The target is an RNA-binding protein from Campylobacterota, and the stretch shown here may be only one of its domains.

Target sequence: MIVEFVENYLSLLIDDKDSYNIELQEISENFSHINIYAKEDCIGLIVGKRGMLKNSLKTVINGCKIKNGKAYKINVIQKD

The site combines helix, strand and loop. Glu40, Ile43, Val47 and Lys54 lie in helices, while Gln25, Tyr37, Lys73, Ile77 and Gln78 lie in strands. Lys79 and Asp80 follow in a loop at the chain's end. The surface is therefore mixed, with greasy patches set among charged and polar groups.

The binder is an antibody Fv with a heavy chain (HC) and a light chain (LC), each numbered sequentially from its own first residue.

Starting design: VH: QVQLVQSGAEVKKPGSSVKVSCKASGYTFTLYWMHWVRQAPGQGLEWIGYIRLNDDDIEYNQKFKDKATITADESTNTAYMELSSLRSEDTAVYYCARTSVQKSYWGQGTLVTVSS VL: DIQMTQSPSTLSASVGDRVTITCSASSSKSLFHWYQQKPGKAPKLLIYTASNLASGVPARFSGSGSGTEFTLTISSLQPDDFATYYCHQWHPSQWTFGQGTKVEVK

A model of the two together, with the target as the first chain:
Amino acid sequence: MIVEFVENYLSLLIDDKDSYNIELQEISENFSHINIYAKEDCIGLIVGKRGMLKNSLKTVINGCKIKNGKAYKINVIQKD
Amino acid sequence: QVQLVQSGAEVKKPGSSVKVSCKASGYTFTLYWMHWVRQAPGQGLEWIGYIRLNDDDIEYNQKFKDKATITADESTNTAYMELSSLRSEDTAVYYCARTSVQKSYWGQGTLVTVSS
Amino acid sequence: DIQMTQSPSTLSASVGDRVTITCSASSSKSLFHWYQQKPGKAPKLLIYTASNLASGVPARFSGSGSGTEFTLTISSLQPDDFATYYCHQWHPSQWTFGQGTKVEVK
């Protein structure tokens, strides 16, 4: 569910699905990382100026009841 | 080609501070994490922390969060690491490293010697 | 939190030997790398994501493993391979290194 939400969000920004992949990484029972591995061309689009888009996505996810009480950190990682 | 060039060796007295620089070229400076790693004489590698300016992503090893301050200046493509309240056990070679998942580039290292 | 244990700490070998270094991690949810370091030099990336050779690394190096157990193998040791090897765990917000394995002349 959460990964599908992030995939749908990124699909609005990036046409080429081969340019990124998403990994859900459980850190503890109530805390996970959402790791977005992306090519250099996509990092700026995903993060936004001064991280504004990444932080907005994190705020929506952590404020939404669909997360079932879990907290998330979003990491945007350059793969190439 | 990617290059990381660090500032020269430093000799410091206990209780003082030092600021090591790492000037980057050959890539888009703001888009990559710049890590700092130290290695004491005859010892292994020890991660200090990182910075990425694109999204103001800064993290520290818990061991160093009261010891090290990592900054960067995108106008000069230079990362900095400042160590405070130096002790003899802070004597080490300090490396900067730029990473992605598949590639890793390292500076030449900066020897910081803390002698009483 | 994350702990890395390499074995052995020191390994004596001859040119042509098959060398195996192991690394155990306390957590299974991270990227796993191997580095080579020679005296007075910065570390060099050998293997990324457990089993992929970094650019310019000879084919005699290989990595394997998953979860918490990882292995670096040198199929036929060459003179250039006497060095210290580090396993490296990359959580996106944290790096951890093993204590190192020194491979030295027998």

In the starting model, HC Asp55 and HC Glu59 form salt bridges with target Lys54 and Lys73. HC Tyr32 hydrogen-bonds to Glu40 and Gln78, and HC Val101 lies against Tyr37 and Lys79. On the light chain, Trp90 and Pro92 both touch Ile77. Each step below changes the best design so far, the incumbent. All structures and binding changes here are computed by a model; none has been measured in a lab.

## Step 1: HC D55H + D56L

This step makes two neighboring mutations in CDR-H2, HC D55H + D56L. With them in place, the binder appears to underperform the incumbent by a wide margin, so the prediction favors leaving both out.

In the incumbent, HC Asp55 forms a salt bridge with target Lys54, while HC Asp56 has no steady contact. The model places neither replacement reliably, so their new contacts can't be read. A likely factor is the loss of the negative charge facing Lys54, though the pair was tested only together.

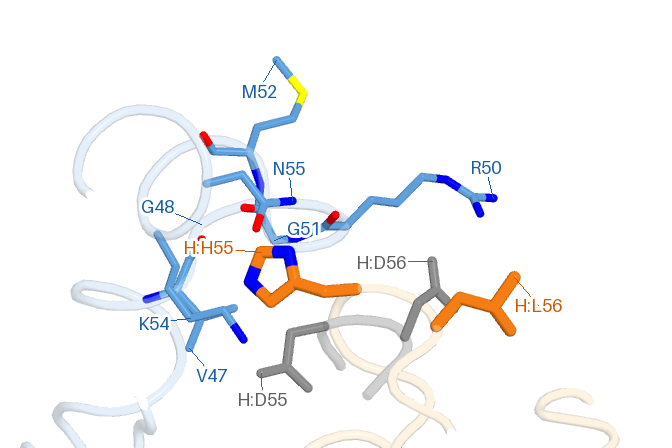
HC D55H + D56L laid onto the earlier design's pose, near target Val47, Arg50 and Lys54, with old side chains gray, new ones orange and target residues blue. Dashes in these pictures mark polar contacts in a single prediction; the text goes by what most predictions agree on, which may be fewer bonds.

## Step 2: HC K103R

The mutation is HC K103R, in CDR-H3. When it is introduced, the complex with the target is predicted to be tighter, and HC Arg103 is carried forward.

The contacts don't explain why. Neither the lysine nor the arginine touches the target steadily, and both are positively charged. The visible changes are at HC Tyr32, which gives up its hydrogen bonds to Glu40 and Gln78 and its packing against Glu40, but gains contact with Ile43. That is a rearrangement rather than a clear improvement.

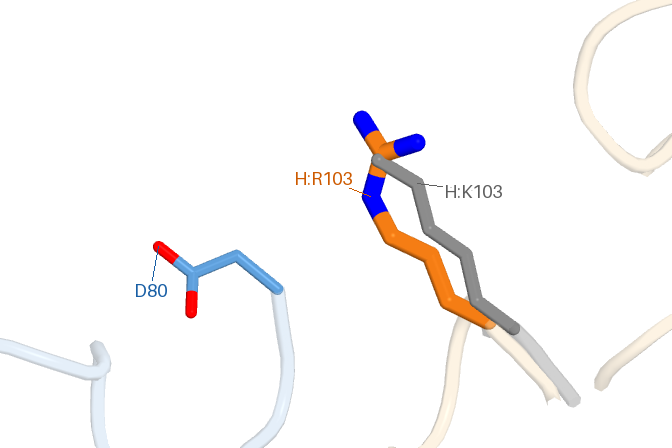
HC K103R, shown with target Asp80.

## Step 3: LC P92K

The mutation is LC P92K, in CDR-L3. In this variant, the binder's hold on the target is predicted to be much weaker, and LC Pro92 stays.

In the incumbent, LC Pro92 sits against target Asn35 and Ile77. The model gives no dependable position for the lysine, so what it touches is unknown. One plausible reason for the drop is that lysine brings a long, charged side chain to a place beside nonpolar Ile77.

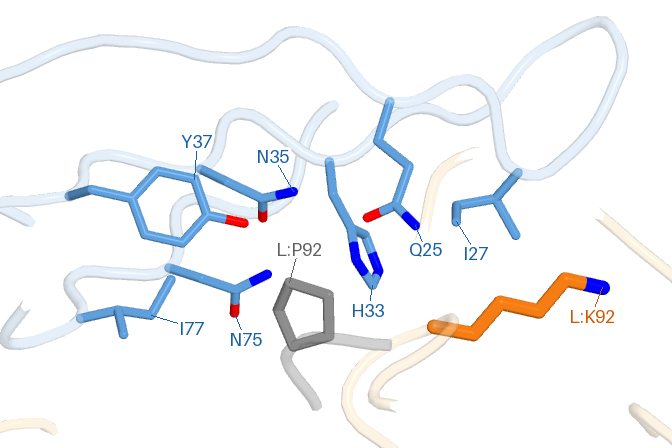
LC P92K laid onto the earlier design's pose, near target Gln25, Asn35 and Ile77.

## Step 4: HC V101D

The binder is altered by HC V101D, in CDR-H3. Its grip on the target is thereby greatly loosened, according to the prediction, and HC Val101 is kept.

HC Val101 does two jobs in the incumbent. Its side chain rests against target Tyr37 and Lys79, and its backbone pairs with the backbone of Gln78. The aspartate can't be placed with confidence. The change probably hurts because it puts a charged group where a small nonpolar one lay against the ring of Tyr37.

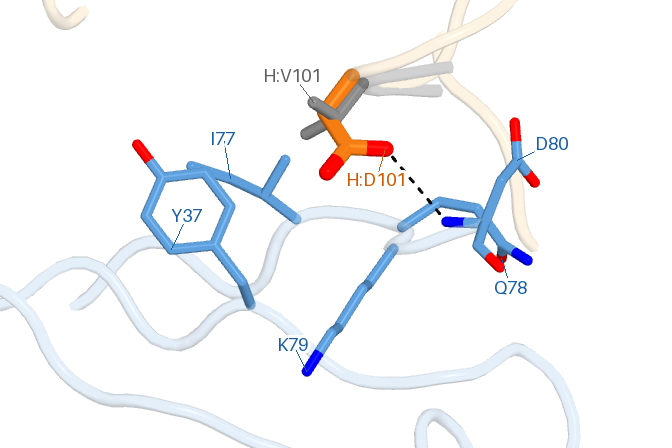
HC V101D, near target Tyr37, Gln78 and Lys79.

## Step 5: HC Y32N + D55G

Two mutations arrive together, HC Y32N in CDR-H1 and HC D55G in CDR-H2. With HC Y32N + D55G in place, the binder appears to fall far short of the incumbent, and neither is adopted.

HC Tyr32 now lies against target Ile43 and Gln78, and HC Asp55 holds Lys54 through contact and a salt bridge. Neither new residue has a trustworthy position. Asparagine has no aromatic ring and glycine has no charge, so either loss could plausibly contribute. This step can't divide the blame.

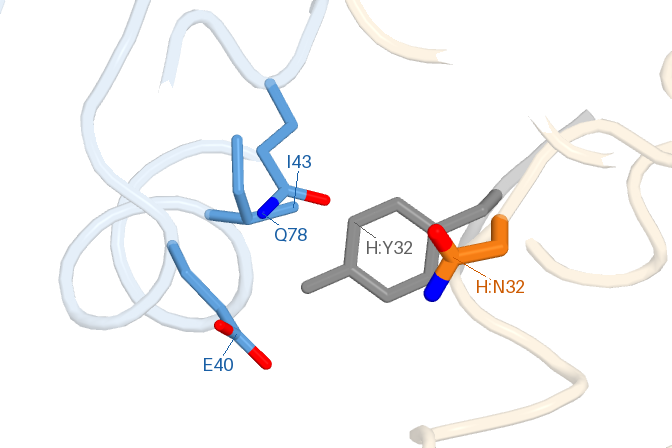
HC Y32N laid onto the earlier design's pose, near target Glu40, Ile43 and Gln78.

## Step 6: LC P92G

The mutation is LC P92G, at the CDR-L3 position visited in step 3. When it is introduced, the complex with the target is predicted to be tighter, and LC Gly92 joins the incumbent.

LC Pro92 touched target Asn35 and Ile77, and the glycine gives up both contacts. In exchange, its backbone hydrogen-bonds to Gln25. A reasonable inference is that this spot tolerates a very small residue and can use the backbone bond, whereas the long, charged lysine suits it poorly.

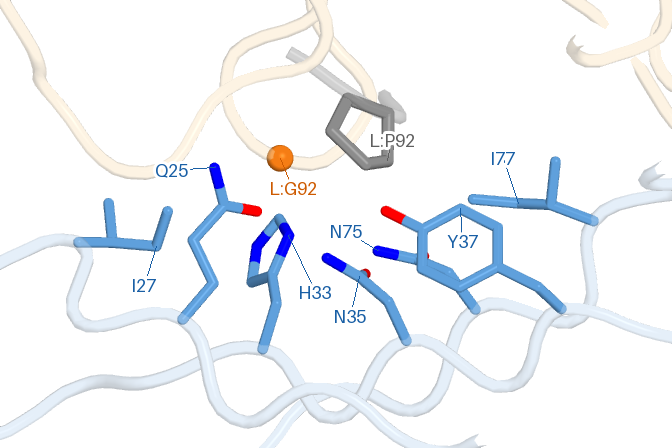
LC P92G, near target Gln25, Asn35 and Ile77.

## Step 7: HC V101Q

The mutation is HC V101Q, again in CDR-H3. In this variant, the binder's hold on the target is predicted to be much weaker, so the valine remains.

The contacts at stake are those of step 4: target Tyr37 and Lys79 for the side chain, Gln78 for the backbone. The glutamine has no reliable placement. Unlike aspartate it is uncharged, so charge alone can't account for both results. Polarity is a simpler common thread, and glutamine is also longer than valine.

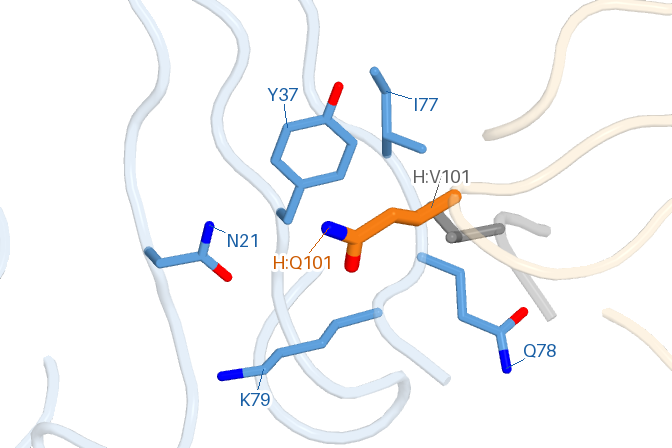
HC V101Q, near target Tyr37, Gln78 and Lys79.

## Step 8: HC Q102R

The binder is altered by HC Q102R, in CDR-H3. Its grip on the target is thereby loosened, the model predicts, and HC Gln102 is retained.

In the incumbent, the backbone of HC Gln102 pairs with that of target Lys79. Its side chain also hydrogen-bonds to the Lys79 backbone and rests against Lys79 and Asp80. With arginine, only the backbone pairing survives. Placing a positive charge near the positively charged Lys79 probably contributes.

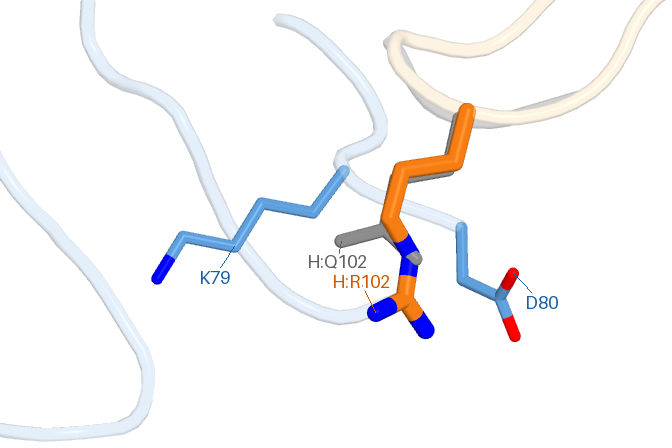
HC Q102R, near target Lys79 and Asp80.

## Step 9: HC R98S + S100Y

This step pairs two CDR-H3 mutations, HC R98S + S100Y. With both in place, the binder appears to trail the incumbent by a large margin, and both are dropped.

HC Arg98 hydrogen-bonds to target Gln78. HC Ser100 touches Gln78 too, and its side chain hydrogen-bonds to the backbone of Asp80. The model settles on no clear position for either replacement. Serine is much shorter than arginine and tyrosine much bulkier than serine, so both changes are plausible culprits, but the step can't separate them.

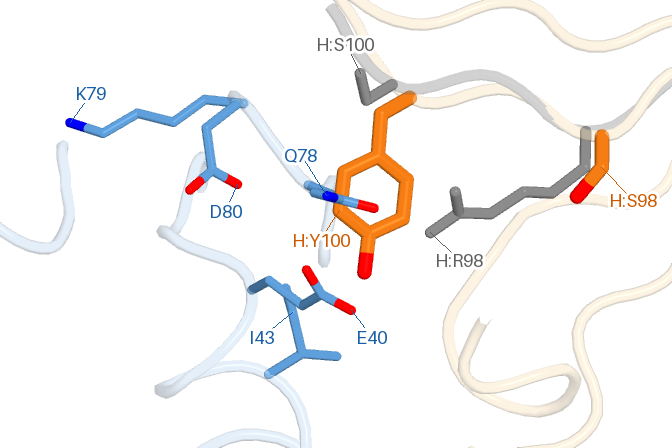
HC S100Y + R98S laid onto the earlier design's pose, near target Gln78, Lys79 and Asp80.

## Step 10: HC D55R

The mutation is HC D55R, in CDR-H2. When it is introduced, the complex with the target is predicted to be far weaker, and HC Asp55 stays.

This step tests the position by itself. HC Asp55 touches target Lys54 and forms a salt bridge with it. The arginine isn't placed confidently, but the charge reversal is certain: a positive side chain now replaces the negative partner of a lysine. Repulsion, together with the lost attraction, is the likely explanation.

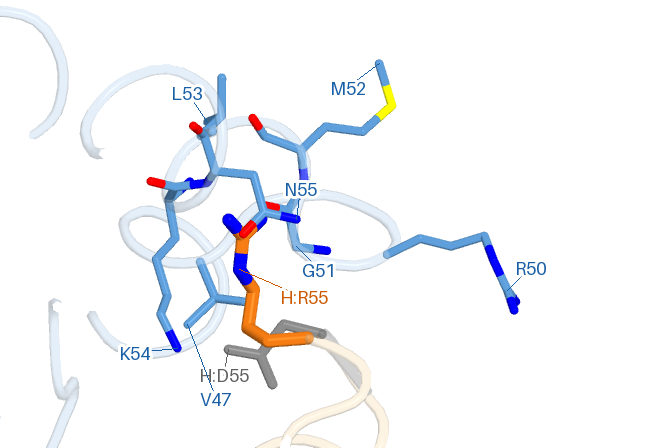
HC D55R laid onto the earlier design's pose, near target Val47, Arg50 and Lys54.

## Step 11: HC Q102R + LC H91P

HC Q102R returns, now joined by LC H91P in CDR-L3. In the HC Q102R + LC H91P variant, the binder's hold on the target is predicted to be weaker, and the incumbent stands.

HC Arg102 keeps its backbone pairing with target Lys79 but brings like charge close to it. LC His91 had rested against Ile27, while LC Pro91 makes only marginal contact with Gln25. Elsewhere, HC Arg98 loses its bond to Gln78 and LC Gly92 its bond to Gln25, despite new contacts with Glu40 and Asp80. HC Q102R alone was also predicted to be worse, but the effect of LC H91P isn't isolated.

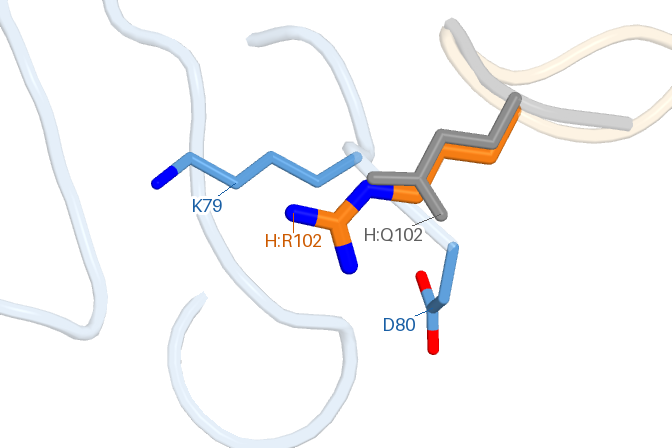
HC Q102R from the paired variant, near target Lys79 and Asp80.

## Step 12: HC S100Q

The binder is altered by HC S100Q, in CDR-H3. Its grip on the target is thereby much loosened, by the model's estimate, and HC Ser100 is kept.

The residue's own contacts don't explain this. Like the serine, HC Gln100 touches target Gln78 and hydrogen-bonds to the backbone of Asp80. What disappears is next door: the backbone pairing between HC Gln102 and Lys79. Perhaps the larger side chain disturbs the loop around it.

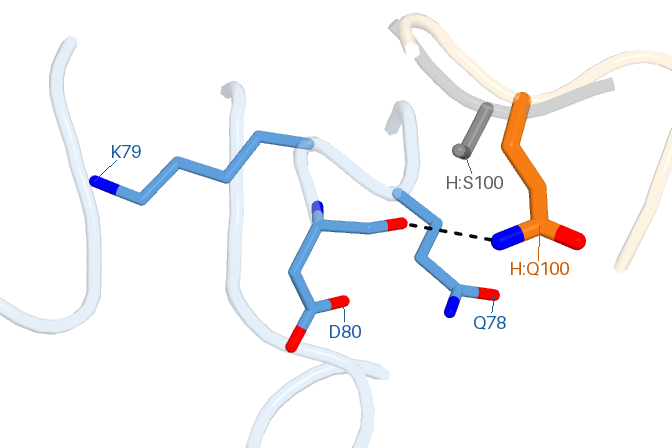
HC S100Q, near target Gln78, Lys79 and Asp80.

## Step 13: HC T28K + N54I

Two mutations come together, HC T28K in CDR-H1 and HC N54I in CDR-H2. With HC T28K + N54I in place, the binder appears to outbind the incumbent, and both are carried forward.

HC Thr28 had no steady contact, whereas HC Lys28 forms a salt bridge with target Glu40. HC residue 54 touches Val47 before and after, and isoleucine offers that nonpolar neighbor a nonpolar partner. HC Leu31 and HC Tyr32 also gain contact with Glu40. There are costs: HC Tyr50 and HC Asp57 lose their bonds to Lys73, and HC Trp33 leaves Asn75. Opposite charges at Glu40 probably help, but neither mutation can claim the gain alone.

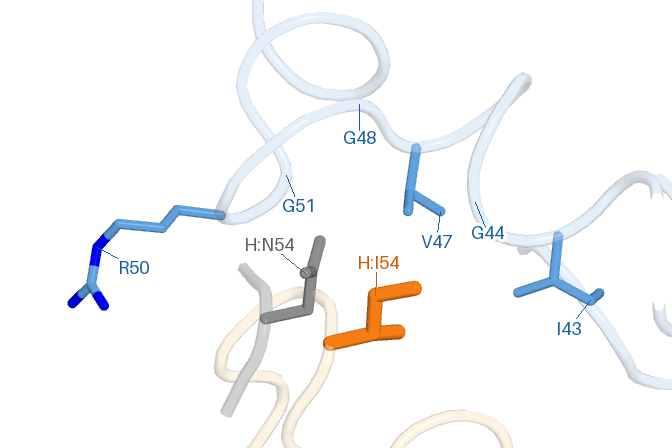
HC N54I, near target Ile43, Val47 and Gly51.

## Step 14: HC Q102N

The mutation is HC Q102N, in CDR-H3. When it is introduced, the complex with the target is predicted to be far weaker, and HC Gln102 stays.

In the present incumbent, HC Gln102 pairs backbone to backbone with target Lys79. HC Asn102 loses that pairing and instead contacts Asp80, with its side chain hydrogen-bonding to the Asp80 backbone. HC Ser100 meanwhile loses its own contacts with Asp80. Asparagine is similar in polarity but shorter, and that difference in length may be enough to shift the loop.

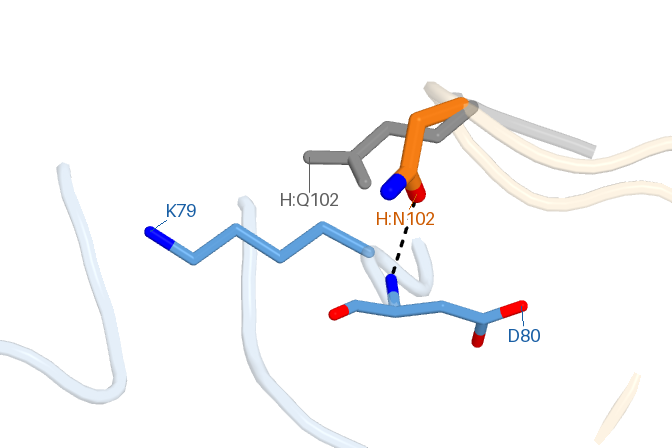
HC Q102N, near target Lys79 and Asp80.

## Step 15: LC S93L

The mutation is LC S93L, in CDR-L3. In this variant, the binder's hold on the target is predicted to be weaker, and LC Ser93 remains.

LC Ser93 hydrogen-bonds to target Lys73. Leucine can't do so through its side chain, and lies against Asn75 and Ile77 instead. HC Glu59 also loses its salt bridge with Lys73, and HC Ser100 its contact with Asp80. The added nonpolar contact apparently doesn't repay the lost polar ones.

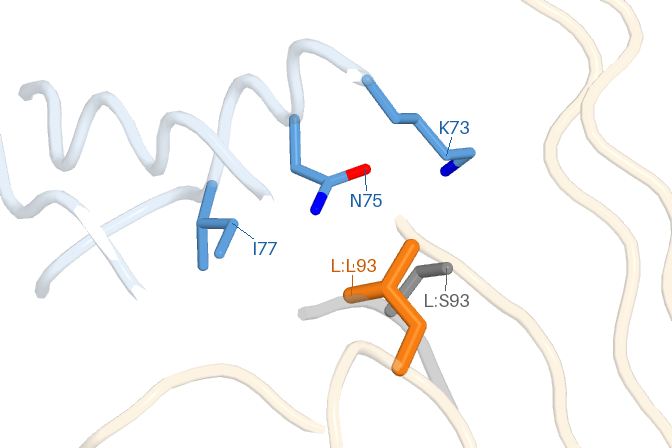
LC S93L, near target Lys73, Asn75 and Ile77.

## Step 16: HC L31I

The binder is altered by HC L31I, in CDR-H1. Its grip on the target is thereby loosened, the prediction suggests, and HC Leu31 is kept.

Leucine and isoleucine are equally greasy and contain the same atoms, and both touch target Glu40 here. The clearest difference is nearby, where HC Lys28 loses its salt bridge with Glu40. The different branching of isoleucine may disturb that arrangement, though the contacts don't prove it.

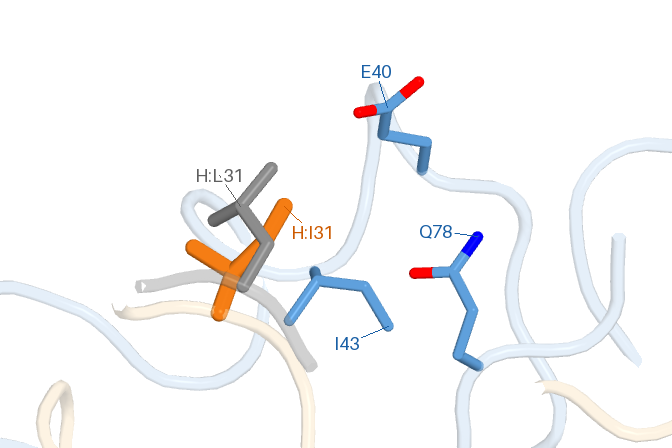
HC L31I, near target Glu40, Ile43 and Gln78.

## Step 17: HC V101W

The mutation is HC V101W, in CDR-H3. With it in place, the binder appears to underperform the incumbent severely, and the valine stays.

HC Trp101 still touches target Tyr37 and Lys79 and adds Asn21, so more contact doesn't mean a better prediction. Its backbone keeps the pairing with Gln78 but loses the one with Lys79. HC Gln102 also loses its backbone pairing with Lys79, and LC Ser93 its bond to Lys73. Tryptophan is nonpolar but far larger than valine, so size is the likely problem.

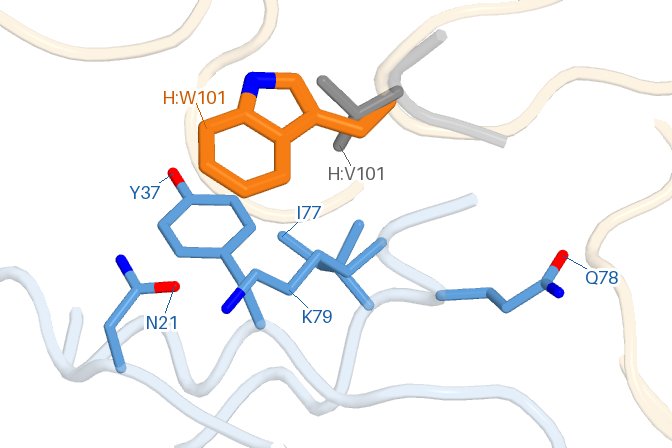
HC V101W, near target Asn21, Tyr37 and Lys79.

## The final design

The overall best is the incumbent from step 13, which carries HC T28K, N54I and K103R with LC P92G. It is predicted to bind far better than the starting design, although its modeled interface is only moderately confident.

Final design: VH: QVQLVQSGAEVKKPGSSVKVSCKASGYKFTLYWMHWVRQAPGQGLEWIGYIRLIDDDIEYNQKFKDKATITADESTNTAYMELSSLRSEDTAVYYCARTSVQRSYWGQGTLVTVSS VL: DIQMTQSPSTLSASVGDRVTITCSASSSKSLFHWYQQKPGKAPKLLIYTASNLASGVPARFSGSGSGTEFTLTISSLQPDDFATYYCHQWHGSQWTFGQGTKVEVK

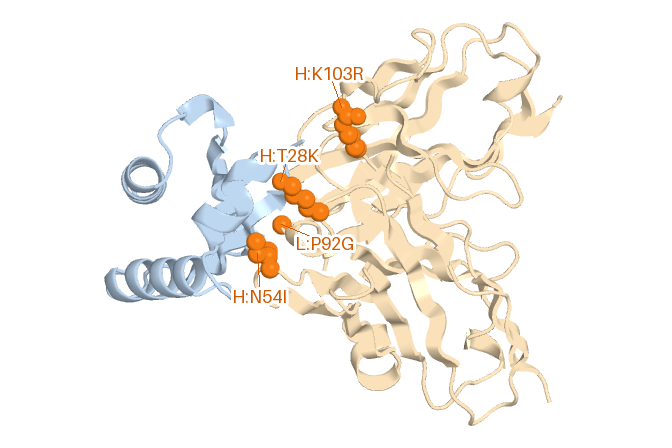
The whole final complex, with the target pale blue, the binder pale orange and the side chains that differ from the start shown as orange spheres.

## What this target wants from a binder

The predictions favor matching charge to each part of the site. Opposite Lys54, HC position 55 wants a negative side chain: arginine alone is predicted to be far worse, and the histidine and glycine variants, each tested with a partner, agree. Near Glu40, a positive residue at HC 28 looks useful, though it was tested only alongside HC N54I. That second mutation puts a nonpolar side chain by Val47. HC Leu31 seems better left alone.

CDR-H3 is the least forgiving region. HC 101 favors a small nonpolar residue against Tyr37; charged, polar and very large replacements all fare much worse. HC 102 favors glutamine, with arginine bringing like charge toward Lys79 and asparagine losing the backbone pairing. HC 100 favors small serine, since glutamine does much worse alone and tyrosine does so beside HC R98S. Arginine at HC 103 is favored for reasons the contacts don't show.

On the light chain, position 92 favors glycine over proline and disfavors lysine, while position 93 favors a small polar residue that can bond to Lys73. Above all, the predictions warn against judging a mutation by its own new contacts: several that keep or add contacts at their own position still lose important ones nearby.